Mutations in a minibinder against a Eubacteriales 3'-5' exonuclease

The target is a 3'-5' exonuclease from Eubacteriales, possibly a single domain of it.

Target sequence: MKRVYIDFEMNMPNSKSKRAVFNSDIIAIGAVMYDEKTKNIDKFKSLIRPVSNEELYPHIQELTHISSEELKSAPSYEDVMRKFKKWLGIFSDIKGIYTFG

Starting binder sequence: VIIPPGMTPKQVLEAYKEAFREEGYSESFIKAVEREFNRLLRRYNGEDDDDDDDDDEVDPEAAKMAAEMRAILQLLSLPN

A model of the two together, with the target as the first chain:
């Protein structure tokens, strides 16, 4: 059985406005596959080009070490998710997706 | 949280709520996550019921968790 761990990074504002927070872009995905039988590890990592034209907030740049320039050249959300699904598809017997905790 | 293939959105939400309780998160935080998750699901389904709550407070961490939960659901439920 294989486990897949996923984490996302978001350009989250300091605002409490629902519209601003709800519209926050996902700017990066990181995932690790762990094979319980073989102890093998495989990783997927990608930046994601934001849908909005908003600049990366300074506190997010400090937290993530991602620059707005890097994001402008990154693959689109759709491209990243397609690549991620393909990456997942190379593994048989995925037990489940593991998130926080 | 372990999310097996084939979970419905409701099942994913309940799994996350239980995990948050086990980690000691407050019920108010858990309700905020649930509210944001349901709002994201309604918007994704094309329902138009926003903009009437511009004064409402949103916990940024709860919104982040809800967005992650929704992204995971899309991955699990989408065909290849």
């Amino acid at each position: 059985m294989k486990r897949v761990y996923i984490d996302f990074e978001m350009n989250m504002p300091n605002s409490k406005s629902k519209r601003a927070v709800f519209n926050s872009d996902i700017i990066a995905i990181g995932a690790v596959m762990y094979d319980e039988k073989t102890k093998n590890i495989d990783k997927f990592k990608s930046l994601i080009r934001p849908v909005s034209n908003e600049e990366l907030y300074p506190h997010i740049q400090e937290l993530t070490h991602i620059s707005s320039e890097e994001l402008k050249s990154a693959p689109s959300y759709e491209d990243v998710m397609r690549k991620f699904k393909k990456w997942l598809g190379i593994f048989s017997d995925i037990k489940g997706i593991y998130t926080f905790g | 949280v372990i999310i097996p293939p084939g979970m419905t959105p409701k099942q994913v939400l309940e799994a996350y709520k239980e995990a948050f309780r086990e980690e000691g998160y407050s019920e108010s935080f858990i309700k905020a996550v649930e509210r944001e998750f349901n709002r994201l699901l309604r918007r994704y389904n094309g329902e138009d019921d926003d903009d009437d709550d511009d004064d409402d407070e949103v916990d940024p961490e709860a919104a982040k968790m809800a967005a992650e939960m929704r992204a995971i659901l899309q991955l699990l439920s989408l065909p290849n």

All structures and changes in binding described here are computational predictions, and none has been checked by experiment.

Design 1 introduces E68I in the binder's third helix. The starting binder cannot be placed reliably on the target, so E68 has no known partners. The mutation is predicted to be neutral. The placement remains uncertain with isoleucine, and the starting sequence stays the running best.

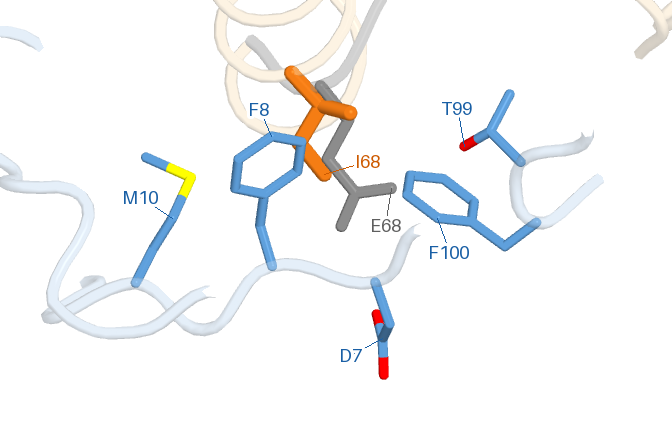
Binder mutation E68I is shown near target D7, F8, M10, T99 and F100, with the old side chain gray, the new one orange and target residues blue. Each close-up shows one of several predicted models, with close polar atoms joined by dashes; the description keeps to bonds found in a majority of the models.

Design 2 combines K64E in the same helix with P79L near the C terminus, both at positions without assignable contacts. It scores about level with the starting sequence. Reversing the charge and replacing the proline leave the binding mode unresolved, and neither is kept.

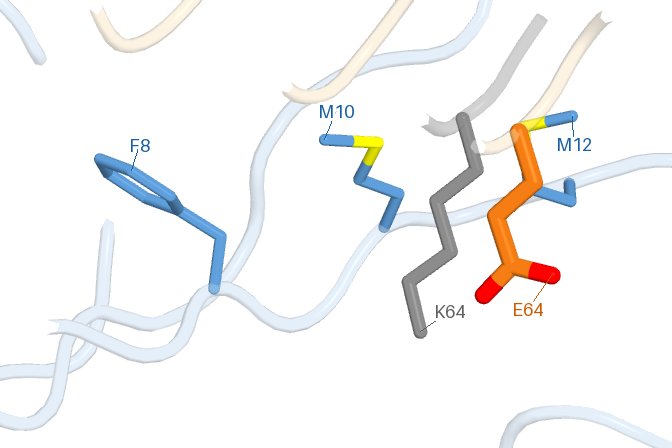
Binder mutation K64E is shown with target F8, M10 and M12.

Design 3 carries A67K, replacing a third-helix alanine whose partners are likewise unknown. The modelled interface improves, and the binder now takes a defined position. K67 packs against target M10 and hydrogen bonds to the backbone of F22 and S24, as well as to the S24 side chain. Lysine probably anchors the helix by reaching surface that alanine cannot. This design becomes the running best.

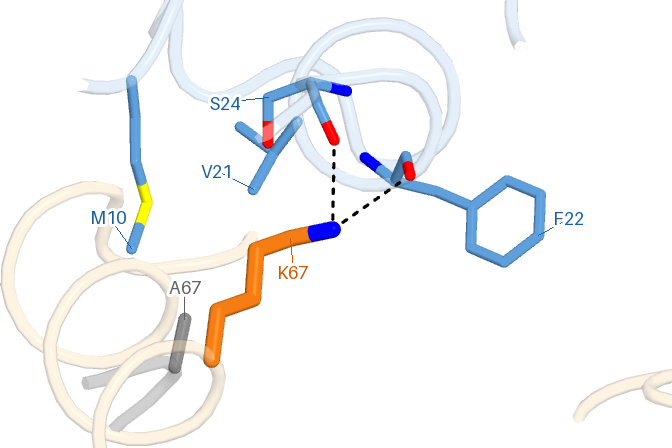
Binder mutation A67K is shown with target M10, V21, F22 and S24.

Design 4 adds A66V and L78M. In the third helix, A66 has no persistent partner, while L78, in the following loop, lies against target M81 and makes a backbone hydrogen bond to K85. The pair is predicted to be beneficial and is carried forward. V66 reaches target F22, and M78 extends its packing to R82 and K85. Elsewhere, binder Y16 hydrogen bonds to target T99, and binder E36 packs on F22 and forms a salt bridge with K18. Binder R43 leaves F22, P60 leaves M12, and K67 loses its bond to the S24 side chain. Broader nonpolar packing may explain the gain, though the mutations cannot be credited separately.

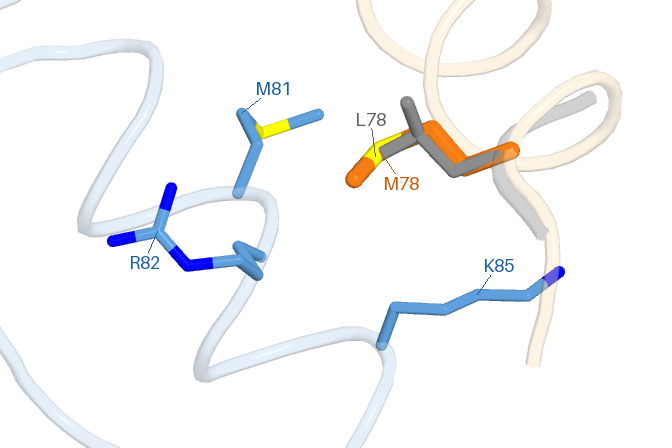
Binder mutation L78M is shown with target M81, R82 and K85.

Design 5 pairs E36P with L75S. E36, in the second helix, contacts target K18 and F22, and L75, in the third, sits against target M81, F84, K85 and L88. This variant scores far below the running best and is dropped. No dependable binding mode remains. Proline removes the salt bridge and may distort the helix, while serine strips a hydrophobic patch of its partner, so either could be responsible.

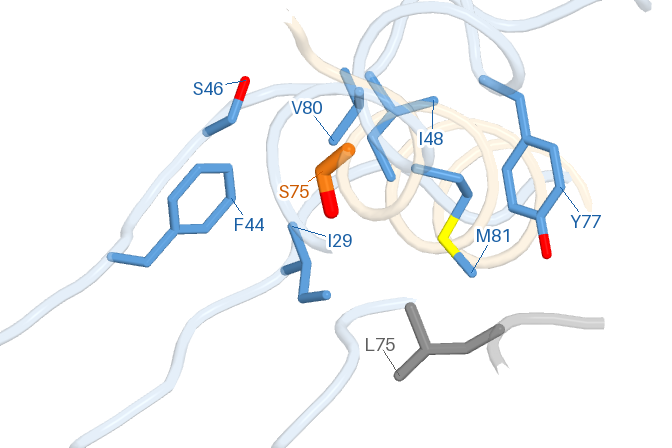
Binder mutation L75S is overlaid on the earlier design's pose, with target I29, F44, S46, I48, Y77, V80 and M81.

Design 6 introduces I2R and E23R. I2, in the binder's N-terminal strand, packs on target Y98, and E23, in the first helix, only grazes target G101. The design is predicted to bind more tightly and becomes the running best. R2 retains Y98 and hydrogen bonds to the K95 backbone, while R23 both packs on F100 and bonds to its backbone. Binder P60 gains target V21, and K64 loses M12. Arginine plausibly suits both sites because its long stem can rest on an aromatic ring while its tip reaches a backbone oxygen.

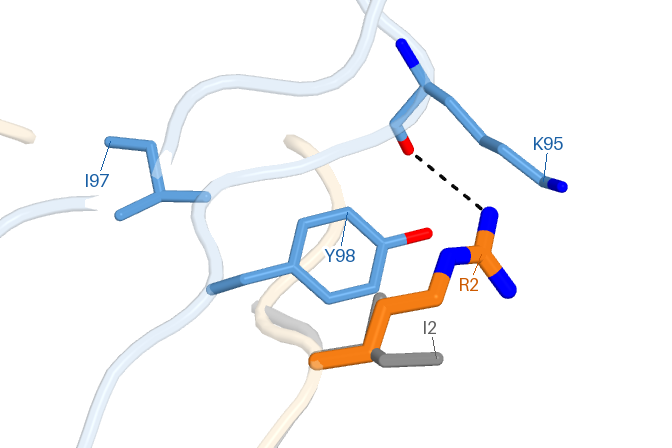
Binder mutation I2R is shown with target K95, I97 and Y98.

Design 7 combines A63Y and P79D. A63, in the third helix, sits against target V21 and F22, and P79 brushes target K85. The modelled interface deteriorates sharply, and both mutations are discarded. The new residues keep the same partners, but binder E36 loses K18, and binder Y16 trades its hydrogen bond to T99 for packing. Binder P60 and K64 gain target M12. Tyrosine may be too bulky for this site and shift the binder, although a contribution from P79D cannot be excluded.

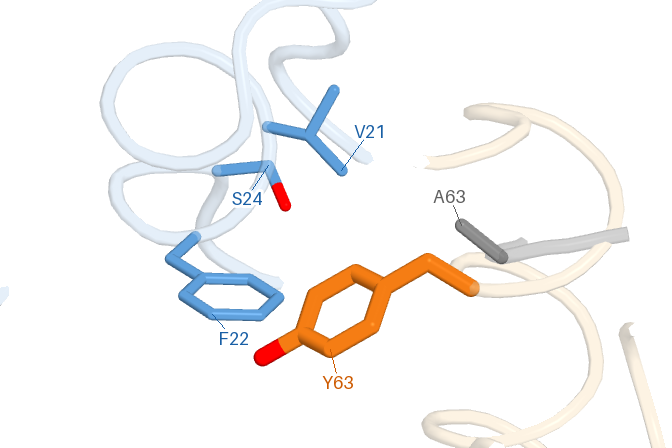
Binder mutation A63Y is shown with target V21, F22 and S24.

Design 8 carries R23V and L75I. R23 packs on and hydrogen bonds to target F100, while L75 packs on target M81 and F84 and bonds through its backbone to K85. Weaker binding is predicted, so neither is kept. I75 preserves the leucine's contacts, but V23 scarcely reaches F100, and binder P60 loses target V21. The shortened side chain at position 23 is the likelier cause, though isoleucine may also fit the helix less well.

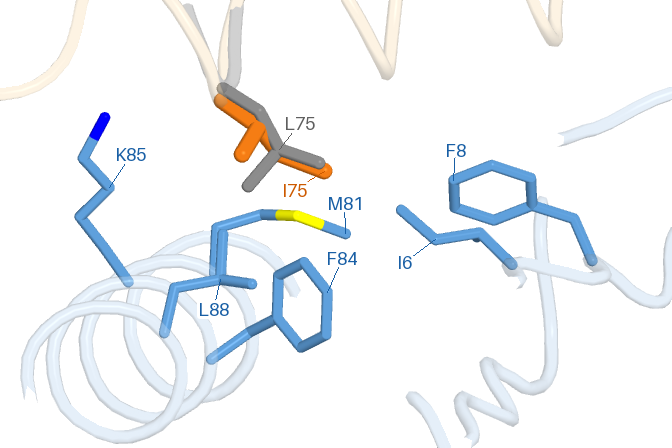
Binder mutation L75I is shown with target I6, F8, M81, F84, K85 and L88.

Design 9 makes D54A in the binder's acidic loop, where D54 forms a salt bridge with target R19. Its score is essentially unchanged, and the running best stands. A54 has no lasting contact, which suggests that this bridge contributes little, perhaps because the loop is mobile and exposed to water.

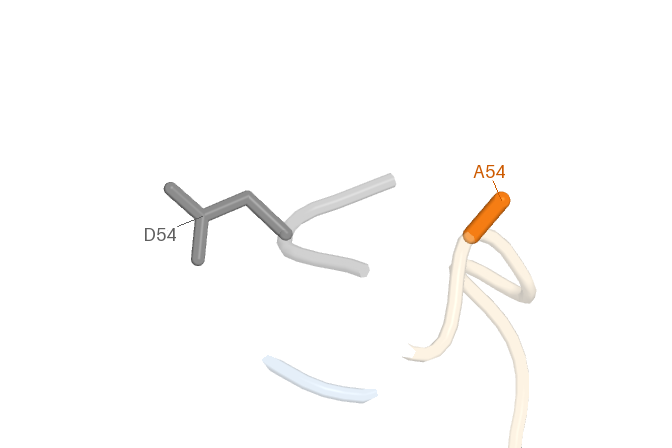
Binder mutation D54A is shown with the old binder overlaid on the new pose and no target residue near enough to draw.

Design 10 introduces I3T in the N-terminal strand, where I3 pairs backbone to backbone with target I97. The mutation is predicted to be deleterious and is not retained. T3 keeps the pairing and adds a hydrogen bond to the I97 backbone, so the contacts alone do not explain the decline. A smaller, polar side chain may cover the nonpolar I97 less well.

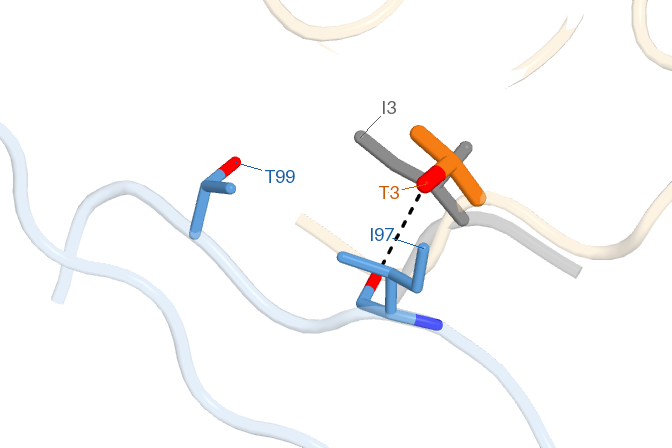
Binder mutation I3T is shown with target I97 and T99.

Design 11 combines E36Q with D52E. E36 packs on target F22 and forms the salt bridge with K18, whereas D52, in the acidic loop, has no regular partner. The variant scores below the running best and is set aside. Neither new residue holds a contact, and binder V58 loses target F22 while A63 loses both V21 and F22. New contacts from binder D54 to K18, P60 to M12 and K67 to S24 apparently do not compensate. Removing the charge at position 36 probably loosens this region, though that mutation is not tested alone.

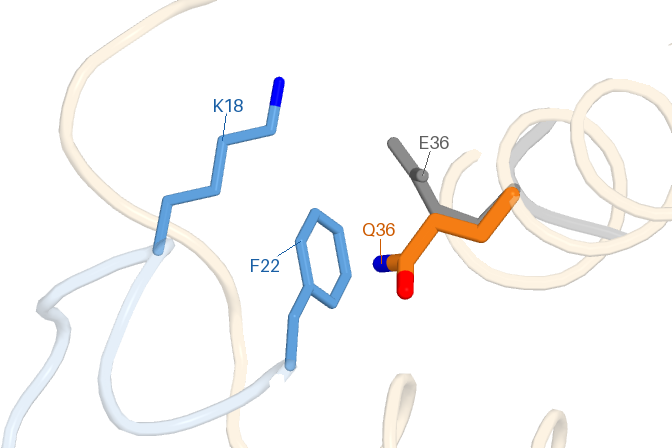
Binder mutation E36Q is shown with target K18 and F22.

Design 12 pairs the loop mutations P5L and D53G. P5 lightly touches target I94 and K95, and D53 lightly touches target K18. Together they are predicted to be neutral, leaving the running best in place. L5 packs on I94 and I97, and G53 makes no stable contact. The added packing may be too peripheral to matter, or may be offset by greater loop flexibility.

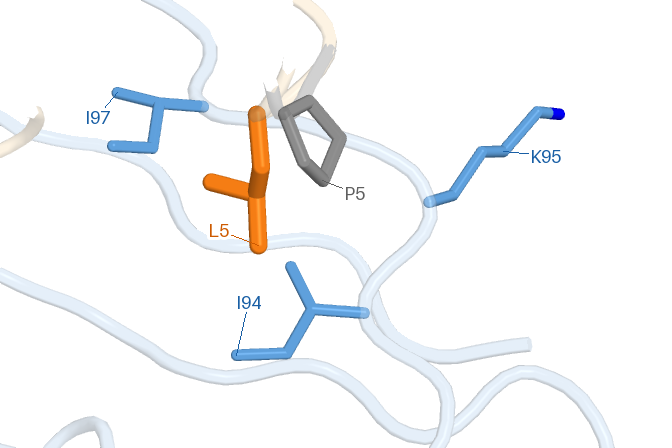
Binder mutation P5L is shown with target I94, K95 and I97.

Design 13 carries P4T and E36D. P4, just after the strand, skims target K95 and G96, and E36 engages target K18 and F22. This design is predicted to bind more weakly and is not carried forward. T4 still skims K95, but D36 loses both partners, and binder V1, Y16 and A19 all lose target F100. Binder P5 gains I94, R23 bonds to the G101 backbone, and K64 pairs with D7. Aspartate keeps the charge but seems too short to reach K18, although P4T may share the blame.

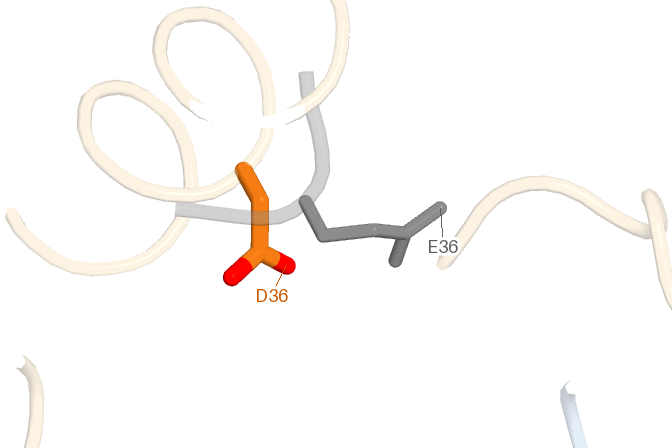
Binder mutation E36D is shown with the old binder overlaid on the new pose and no target residue within drawing range.

Design 14 makes D55G at an acidic-loop position with no consistent target contact. The modelled interface is no better or worse overall, and the mutation is not kept. G55 makes a backbone hydrogen bond to target K18, while binder V58 loses F22 and P60 loses V21. These changes may roughly cancel.

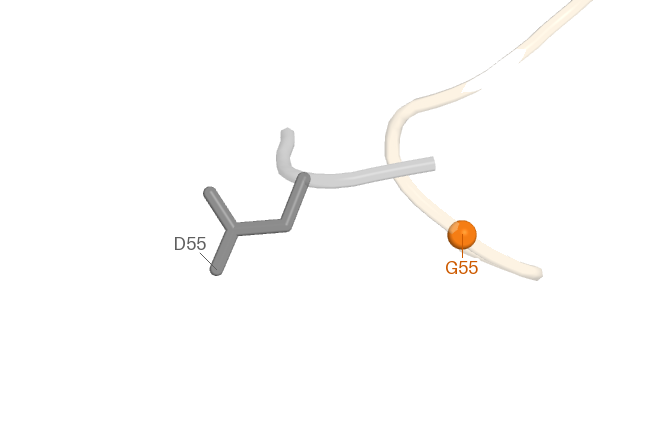
Binder mutation D55G is shown with the old binder overlaid on the new pose and no target residue close enough to include.

Design 15 introduces R23T, replacing the arginine that packs on target F100 and bonds to its backbone. It scores below the running best, so arginine stays. T23 hardly meets F100. Binder V1 gains a backbone bond to F100, but P60 loses target V21 and Q74 loses its packing on Y77. This single mutation supports the inference that position 23 needs arginine's reach, which glutamate, valine and threonine do not reproduce.

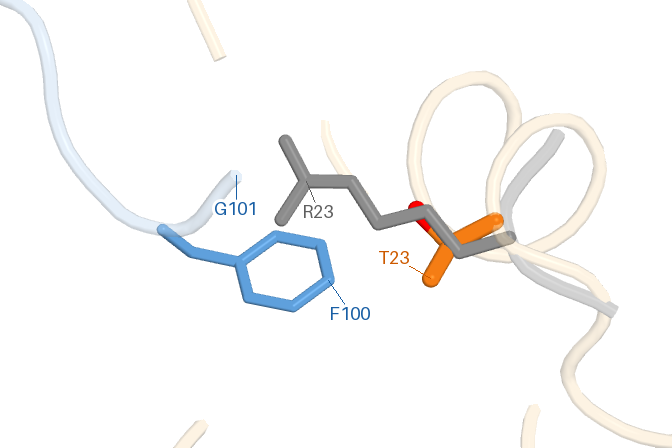
Binder mutation R23T is shown with target F100 and G101.

Design 16 combines P60K and L75G at opposite ends of the third helix. P60 packs on target K16 and V21, and L75 on target M81 and F84. The pair is predicted to be strongly deleterious and is discarded. The binder again cannot be placed with confidence. Glycine removes the hydrophobic side chain and favors helix fraying, while lysine brings a positive charge near K16. The resemblance to design 5 implicates position 75, although both designs contain another mutation.

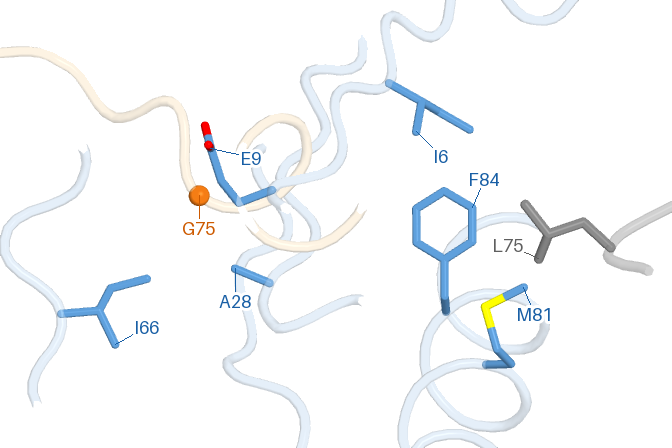
Binder mutation L75G is overlaid on the earlier design's pose, with target I6, E9, A28, I66, M81 and F84.

Design 17 carries P4R and K67L. P4 has only glancing contact with target K95 and G96, while K67 packs on target M10 and F22 and hydrogen bonds to the F22 and S24 backbone. The modelled interface improves, making this the running best. R4 has no persistent partner, and L67 keeps the packing without the hydrogen bonds. Binder P60 shifts from target V21 to M12. Nonpolar bulk may be what matters most at position 67, with leucine avoiding the cost of burying a charge, but the effect of P4R is not separated.

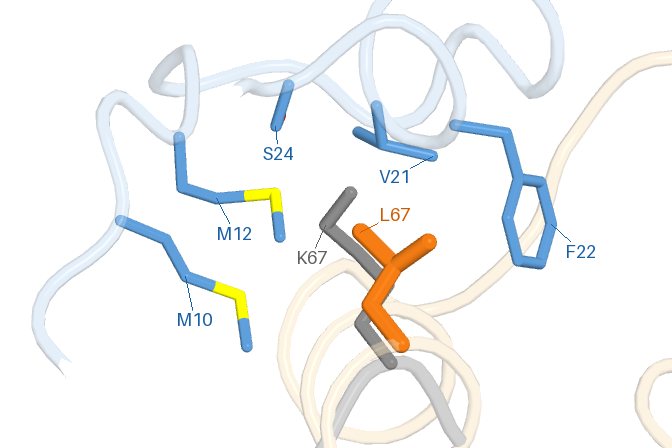
Binder mutation K67L is shown with target M10, M12, V21, F22 and S24.

Design 17 is the best overall. It differs from the start by I2R, P4R, E23R, A66V, A67L and L78M, scores far above it, and has a confidently predicted interface.

Final binder sequence: VRIRPGMTPKQVLEAYKEAFRERGYSESFIKAVEREFNRLLRRYNGEDDDDDDDDDEVDPEAAKMVLEMRAILQLLSMPN

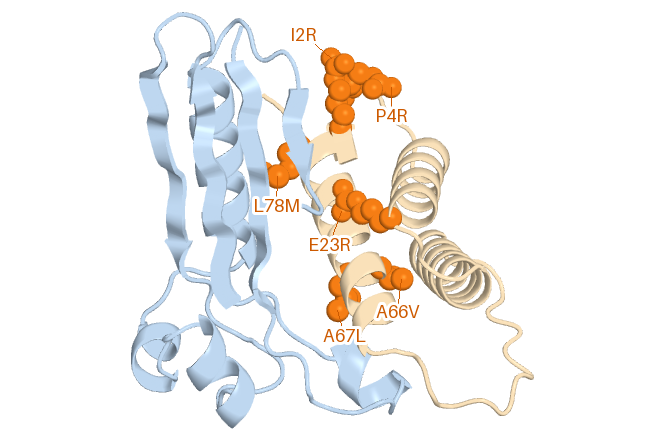
The final complex is shown with the target pale blue, the binder pale orange and side chains that differ from the start as orange spheres.

The predictions favor a binder whose third helix lays nonpolar side chains along the target: a small A63 against V21 and F22, V66 against F22, a longer residue such as L67 against M10 and F22, and L75 and M78 on the patch around M81 and K85. They also favor an N-terminal strand paired with target I97 and T99, with arginine at binder position 2 and isoleucine at 3. Target F100 is best surrounded by binder Y16, A19, F20, Y25 and the long R23, while binder position 36 appears to need both the charge and the length of glutamate to hold target K18.

The models disfavor threonine at binder position 3 and short side chains at 23. On the less direct evidence of paired mutations, they also argue against replacing E36, adding bulk at 63, or putting serine or glycine at 75. Mutations at positions 53 to 55 of the acidic loop make little predicted difference.